Biochemist: The target is a DUF952 domain-containing protein from Tremellomycetes: MSQSPEYVYKVFPSASVDSRIEGKANRGHRFYFPQPIPASHEFFLCENDLQDGFVHMSTAEQVPGVLNRYFGDVPSVSILRIDYGRLSAFKRVTWDQASNGEKYPHLHGFLEGESVDSFKEIEKGQNPTWDASLKTISDWLK

The starting binder is a nanobody, numbered sequentially along its chain: DVQLQASGGGSVQAGGSLRLSCVASQNIDSFNAMGWYRQVPGSQRERVALIALGLTLYAGSVEGRFTISRDNAKNSIYLQMNNLKPEDSAVYYCRANVGREYWGQGTQVTVSS

Predicted starting complex, target first:
């Protein structure tokens, strides 16, 4: 796993408001995903990001495990592809070991629209895992 | 190892005020998150206030009455609790995340009607 990948990824449920985010991130402000994404857009933190005090991100290779382990109960996700060079040039990213032994990228600041290269939305459908849906974006997830 | 020392609890009549303090054993400039949690017997610990990444967050039941603040020079966070209600009675815990979480010992707040 490279400490300087071209991209890192952030996964969000595609529904406009997650009750974990709204109820715990700020007082009634909804998290949502404007399109087109303004360069200055500041993404609100997911519950786990708030608890830990950094934004959890993933490499391309880590995304399938993250989806299957943590997003099995949501119908769709939006995945931001983030230009790592642009992000890490001005913001602190650490690579910290998780319980599975892998190092994951953690952003010690807010994710902003100017770092986002592109995004995809995929649905889980009736499949038992995200694997089938991930195939539809495999050329993008690199 | 980080040690957190919470203080400032006590007994107060409804409508009163208390100020909790939490002092860390080391510099808090780089702490990922710090906050206050509370617990009544038989219930799960609930988040009351949190500072993370420049944001402050409050439980809805304390919004407008409690204020969390941070003083890096004193390695401390505070919880100013105004207009206290009997339902605010609980043990209050300070928490920090510095790659892993650390908890202070609780301080009892008792609000009588």

Which site are we discussing?

Structural biologist: A target surface comprising a partly helical stretch from Leu45 to Val55, with loops around Arg20 and Phe110. The structures are computed rather than measured, so read every binding effect as a prediction.

Biochemist: With binder leucine 53 to isoleucine and arginine 95 to lysine, is the design stronger or weaker than the start?

Structural biologist: Weaker, by prediction. These CDR2 and CDR3 replacements preserve hydrophobicity and charge, respectively. Neither design docks convincingly, so contacts cannot explain the decline.

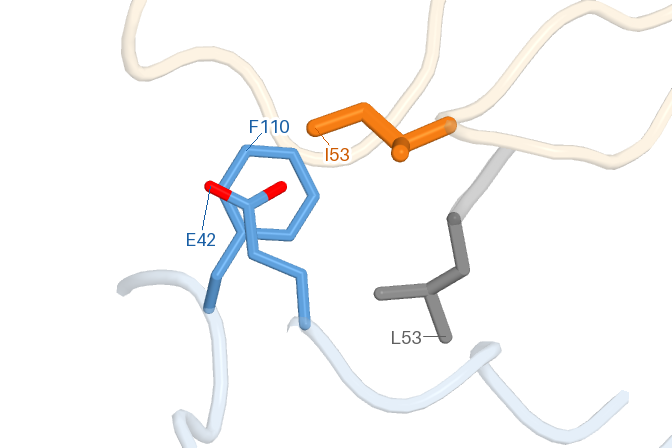
Leucine 53 to isoleucine, old side chain gray and new orange, with target Glu42 and Phe110 in blue and the old binder overlaid on the new pose. Here and below, any dashes link polar atoms that lie close in one sampled model; the discussion ignores those that don't recur across predictions.

Biochemist: Is binding lost with alanine 33 to glycine and asparagine 97 to alanine?

Structural biologist: Predicted binding declines. CDR1 loses a methyl group and CDR3 an amide, but without a reliable placement the cause is unclear.

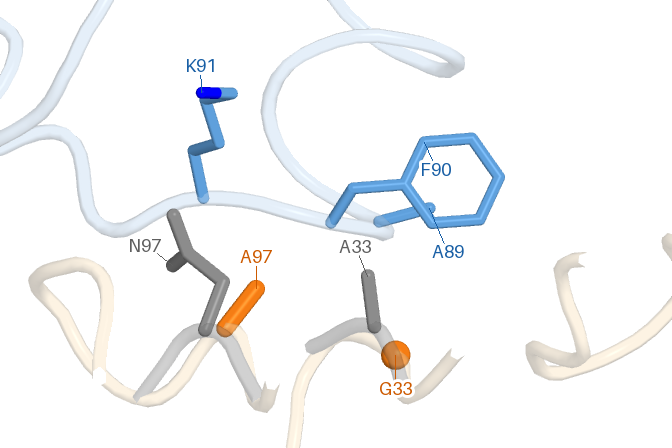
Alanine 33 to glycine and asparagine 97 to alanine, with target Ala89, Phe90 and Lys91, the old binder overlaid on the new pose.

Biochemist: Should I worry about leucine 57 to phenylalanine?

Structural biologist: Yes, binding is predicted to worsen. A larger, aromatic side chain at this CDR2 position leaves the docking uncertain, and the start remains the best design so far.

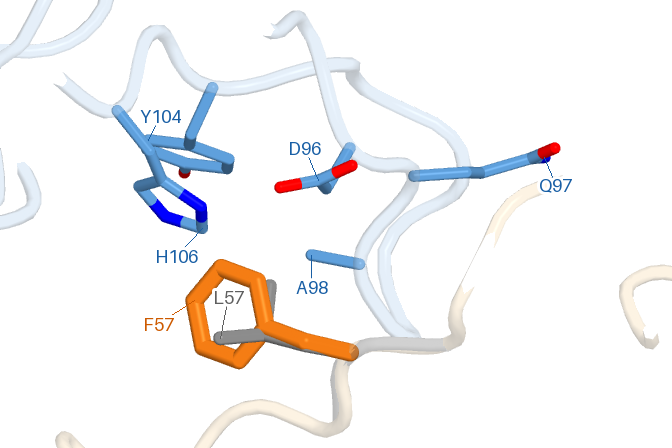
Leucine 57 to phenylalanine, with target Asp96, Tyr104 and His106, the old binder overlaid on the new pose.

Biochemist: How would you characterise leucine 53 to phenylalanine?

Structural biologist: Very favourable: predicted binding improves greatly. The nanobody now has a defined position, with Phe53 in CDR2 against target Leu45, Leu50, Gly53, Phe54, Gly109 and Phe110. A broad, flat ring probably suits this patch, where hydrophobic side chains offer packing and glycines allow a close approach to the backbone. This becomes the best design so far.

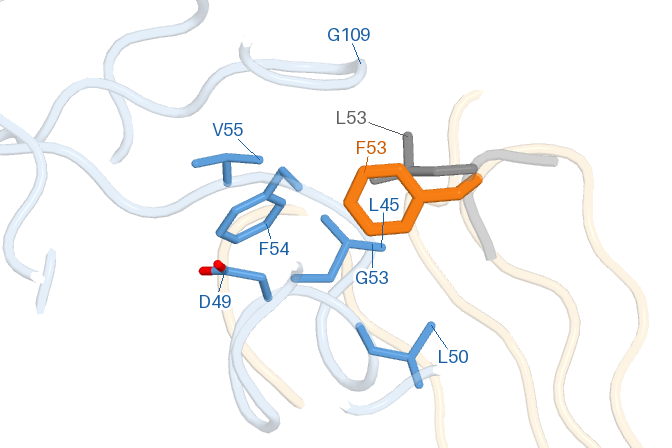
Leucine 53 to phenylalanine, with target Leu45, Leu50, Gly53, Phe54 and Gly109.

Biochemist: Do phenylalanine 53 to arginine and leucine 57 to tyrosine improve complementarity?

Structural biologist: No, modelled binding worsens sharply. Binder Phe53 covers the hydrophobic patch and Leu57 touches target Leu50; with both replaced, no dependable pose remains. Burying arginine's charge could be costly, though the tyrosine may contribute too.

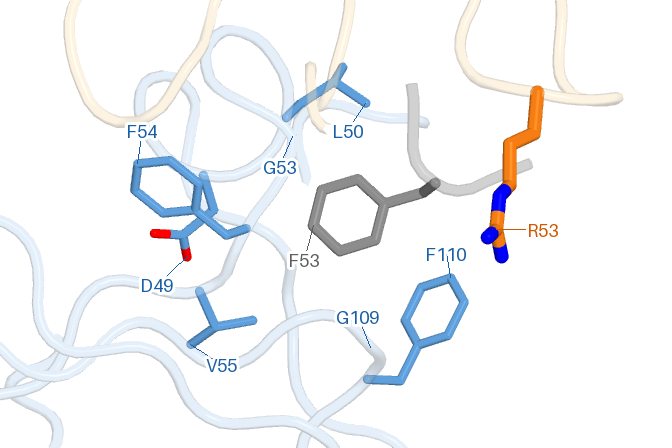
Phenylalanine 53 to arginine, overlaid on the earlier pose, with target Asp49, Leu50, Phe54 and Phe110.

Biochemist: Does asparagine 32 to lysine make the binder less sticky?

Structural biologist: Yes, far less in the prediction. Asn32 in CDR1 rests against target Gly53 and Phe54 and hydrogen bonds to His108. With lysine, the docking becomes uncertain. A long, charged chain presumably cannot reproduce the fit of the short, neutral amide.

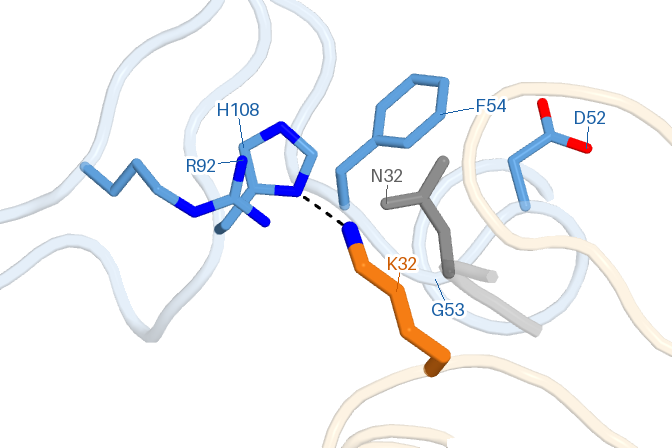
Asparagine 32 to lysine, with target Gly53, Phe54, Arg92 and His108.

Biochemist: Take asparagine 32 to tyrosine with leucine 50 to histidine. Stronger or weaker than the best design so far?

Structural biologist: Much weaker, as computed, and without a trustworthy placement. The design gives up the amide that bonds to target His108 and the CDR2 leucine that meets the target's own Leu50. Crowding at 32 or added polarity at 50 could be responsible.

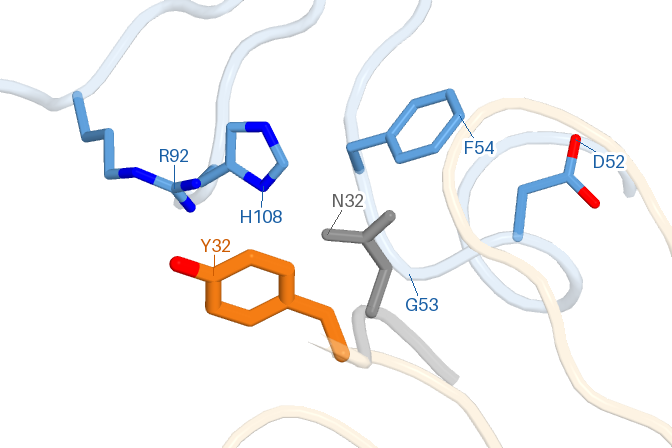
Asparagine 32 to tyrosine, overlaid on the earlier pose, with target Gly53, Phe54 and His108.

Biochemist: Is binding lost with asparagine 32 to arginine and arginine 100 to threonine?

Structural biologist: Yes, predicted binding falls steeply, and the pose is unresolved. Arg100 in CDR3 has no consistent target partner, so suspicion falls on losing Asn32 and its bond to target His108. That agrees with the lysine result, although this pair does not isolate it.

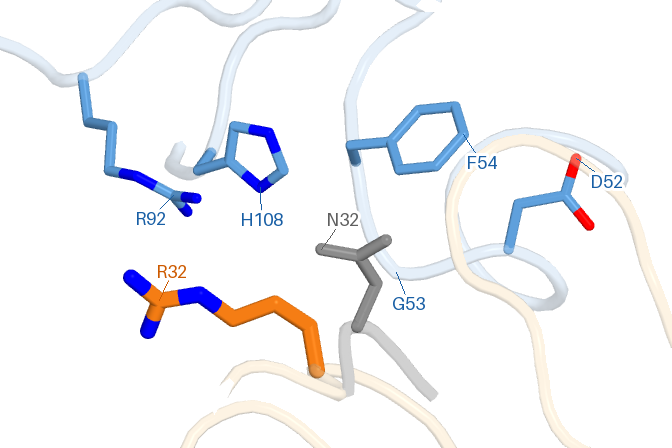
Asparagine 32 to arginine, overlaid on the earlier pose, with target Phe54, Arg92 and His108.

Biochemist: Is phenylalanine 53 to methionine cause for concern?

Structural biologist: Yes, binding is expected to weaken. The ring's contacts, from target Leu45 to Phe110, give way to an uncertain placement. Methionine is hydrophobic but slender and flexible, suggesting that the patch needs shape as well as greasiness.

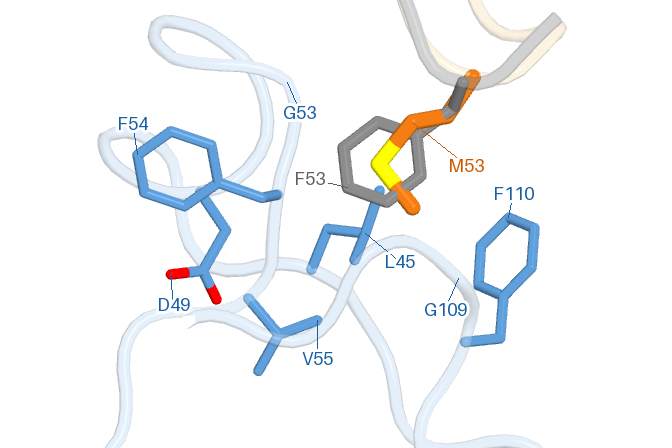
Phenylalanine 53 to methionine, with target Leu45, Phe54, Val55 and Phe110.

Biochemist: What is the effect of alanine 33 to serine with asparagine 97 to tyrosine?

Structural biologist: Favourable: predicted binding improves. Where binder Ala33 touches target Asp52, Ser33 hydrogen bonds to the backbone of target Gln51. Binder Tyr97 gives up asparagine's hydrogen bond to target Asp52 but still lies against Asp52 and Phe54. The new bond, the broader ring or both may help, and both replacements carry forward.

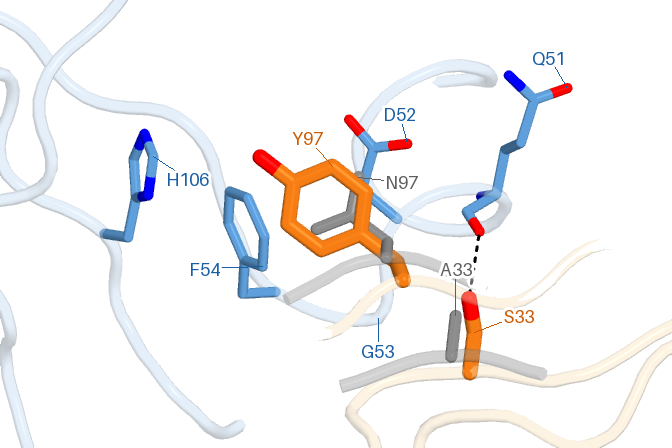
Alanine 33 to serine and asparagine 97 to tyrosine, with target Gln51, Asp52 and Phe54.

Biochemist: Do leucine 50 to isoleucine and leucine 57 to valine improve the fit?

Structural biologist: Yes, computed binding improves. Both CDR2 positions keep their contact with target Leu50, while Ile50 adds target Gln51 and Val57 adds target Arg20. Binder Phe53 meanwhile loses touch with target Leu50. Branching nearer the backbone may let these side chains settle more snugly, though neither can be credited alone. Both join the best design so far.

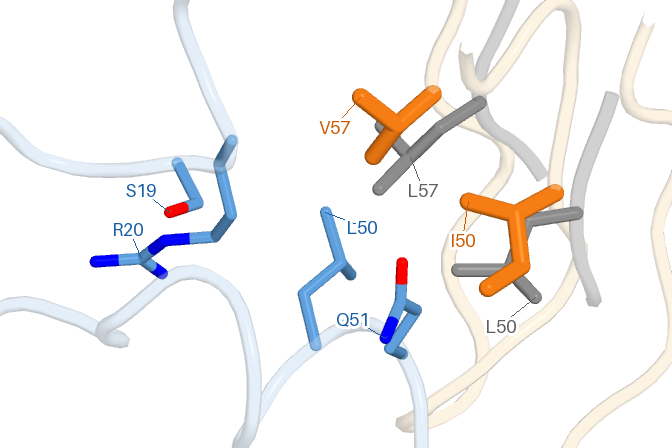
Leucine 50 to isoleucine and leucine 57 to valine, with target Ser19, Arg20, Leu50 and Gln51.

Biochemist: Does tyrosine 97 to leucine leave the binder less sticky?

Structural biologist: Yes, much less, by prediction. Tyrosine leans on target Asp52 and Phe54, whereas the leucine design cannot be placed reliably. This partly charged, partly aromatic surface may want a ring or a polar group, like the earlier asparagine's amide. Leucine offers neither.

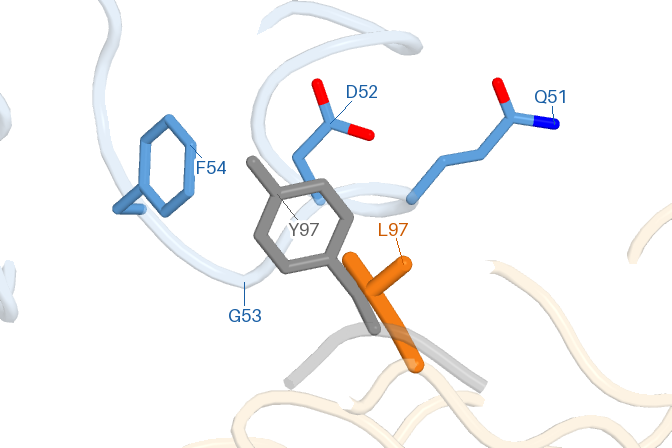
Tyrosine 97 to leucine, with target Gln51, Asp52, Gly53 and Phe54.

Biochemist: Does leucine 55 to valine with tyrosine 97 to phenylalanine give a stronger binder or a weaker one?

Structural biologist: A weaker one in the model. Leu55 in CDR2 rests on target Arg20, which the shorter valine only grazes. Binder Phe97 retains the contacts with target Asp52 and Phe54 but lacks the hydroxyl. Either loss could matter.

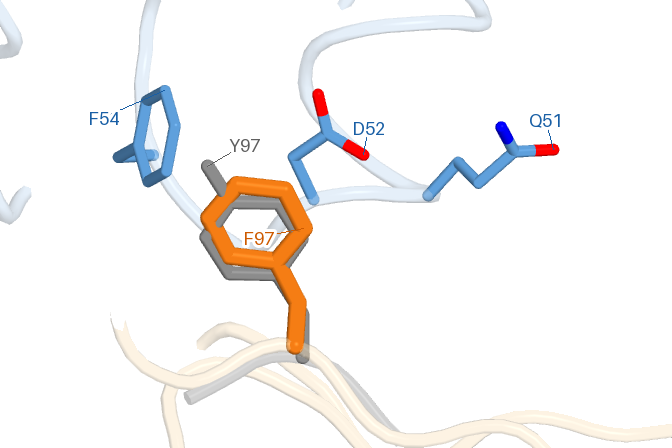
Tyrosine 97 to phenylalanine, with target Gln51, Asp52 and Phe54.

Biochemist: Is binding lost with leucine 55 to phenylalanine?

Structural biologist: Yes, a large decline is predicted. Binder residue 55 leaves target Arg20 for Leu45, Gly53 and Phe110, part of the patch used by binder Phe53. That ring loses its contacts with target Asp49 and Val55, and framework Tyr37 loses its packing against target Gln51. The second ring seems to compete for the patch and shift the interface.

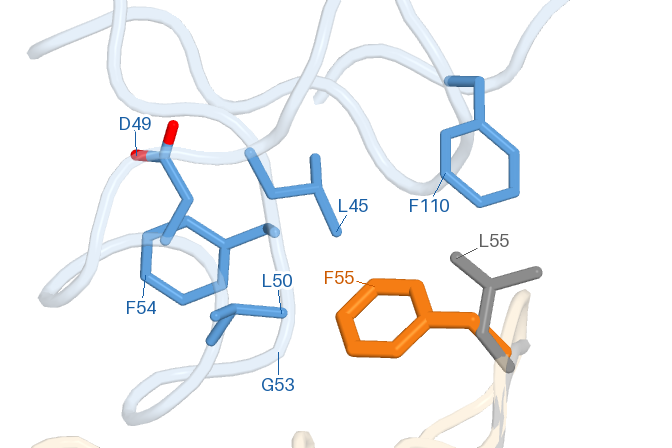
Leucine 55 to phenylalanine, with target Leu45, Gly53 and Phe110, the old binder overlaid on the new pose.

Biochemist: Should tyrosine 97 to threonine worry me?

Structural biologist: Yes, binding is predicted to worsen. Threonine still meets target Asp52 but no longer reaches Phe54. A small polar side chain apparently serves only the acidic side of this surface, while tyrosine spans both.

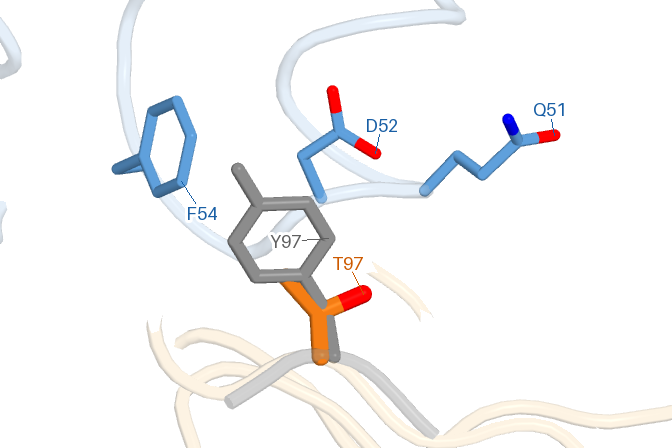
Tyrosine 97 to threonine, with target Gln51, Asp52 and Phe54.

Biochemist: Characterise phenylalanine 53 to tyrosine together with alanine 59 to isoleucine.

Structural biologist: Very unfavourable: modelled binding suffers badly, and the docking becomes doubtful. Binder Phe53 is surrounded by target Leu45, Asp49, Gly53, Phe54, Val55, Gly109 and Phe110, perhaps leaving no room for a hydroxyl. But Ala59 in CDR2 just brushes target Glu22, and hydrophobic bulk there could also interfere.

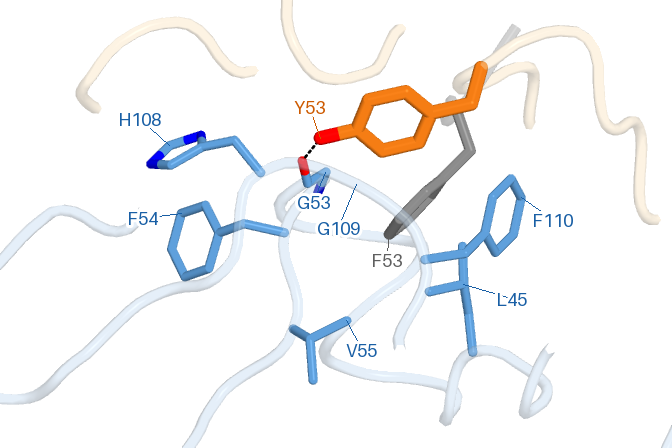
Phenylalanine 53 to tyrosine, with target Leu45, Phe54, Val55 and Phe110.

Biochemist: Does phenylalanine 53 to serine improve complementarity?

Structural biologist: No, predicted binding is far worse, with no credible pose. Small, polar serine probably leaves uncovered the hydrophobic surface that the ring buries around target Leu45, Phe54 and Phe110.

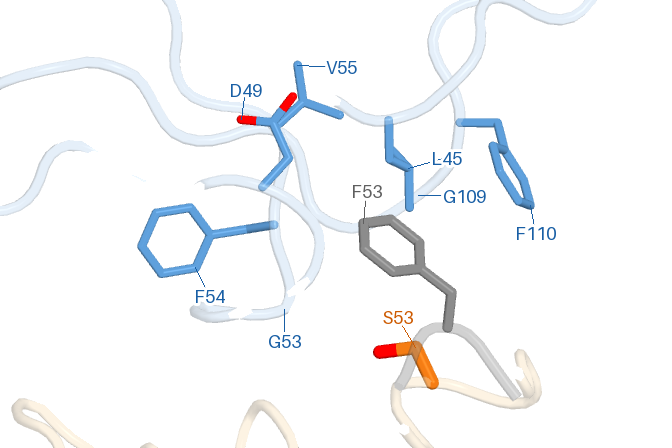
Phenylalanine 53 to serine, with target Leu45, Phe54, Val55 and Phe110.

Biochemist: Which design is best overall?

Structural biologist: The one combining alanine 33 to serine, leucine 50 to isoleucine, leucine 53 to phenylalanine, leucine 57 to valine and asparagine 97 to tyrosine. It is predicted to bind far better than the start, with moderate confidence in its interface.

Its sequence is: DVQLQASGGGSVQAGGSLRLSCVASQNIDSFNSMGWYRQVPGSQRERVAIIAFGLTVYAGSVEGRFTISRDNAKNSIYLQMNNLKPEDSAVYYCRAYVGREYWGQGTQVTVSS

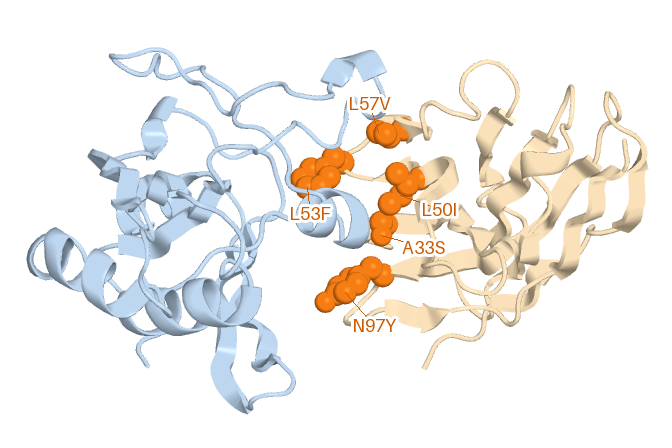
The whole final complex, target pale blue and binder pale orange, with side chains that differ from the start as orange spheres.

Biochemist: So what does this target want from a binder?

Structural biologist: Above all, the predictions favour phenylalanine at binder position 53, filling the patch around target Leu45, Phe54 and Phe110. They also favour a compact amide at 32, bonding to target His108, and tyrosine at 97, spanning target Asp52 and Phe54. Serine's small hydroxyl at 33 and the branched hydrophobes Ile50 and Val57 have support only from paired replacements. Leucine at 55 maintains contact with target Arg20.

Polar contacts complete the modelled interface. Binder Arg47 forms salt bridges with target Glu22 and Glu47, binder Arg95 pairs with target Asp52 and bonds to the Gln51 backbone, and binder Tyr37 also hydrogen bonds to target Gln51. Their individual contributions are untested.

The predictions argue against exchanging the ring at 53 for aliphatic or small polar side chains, and against long or bulky residues at 32, a competing ring at 55, and leucine or threonine at 97.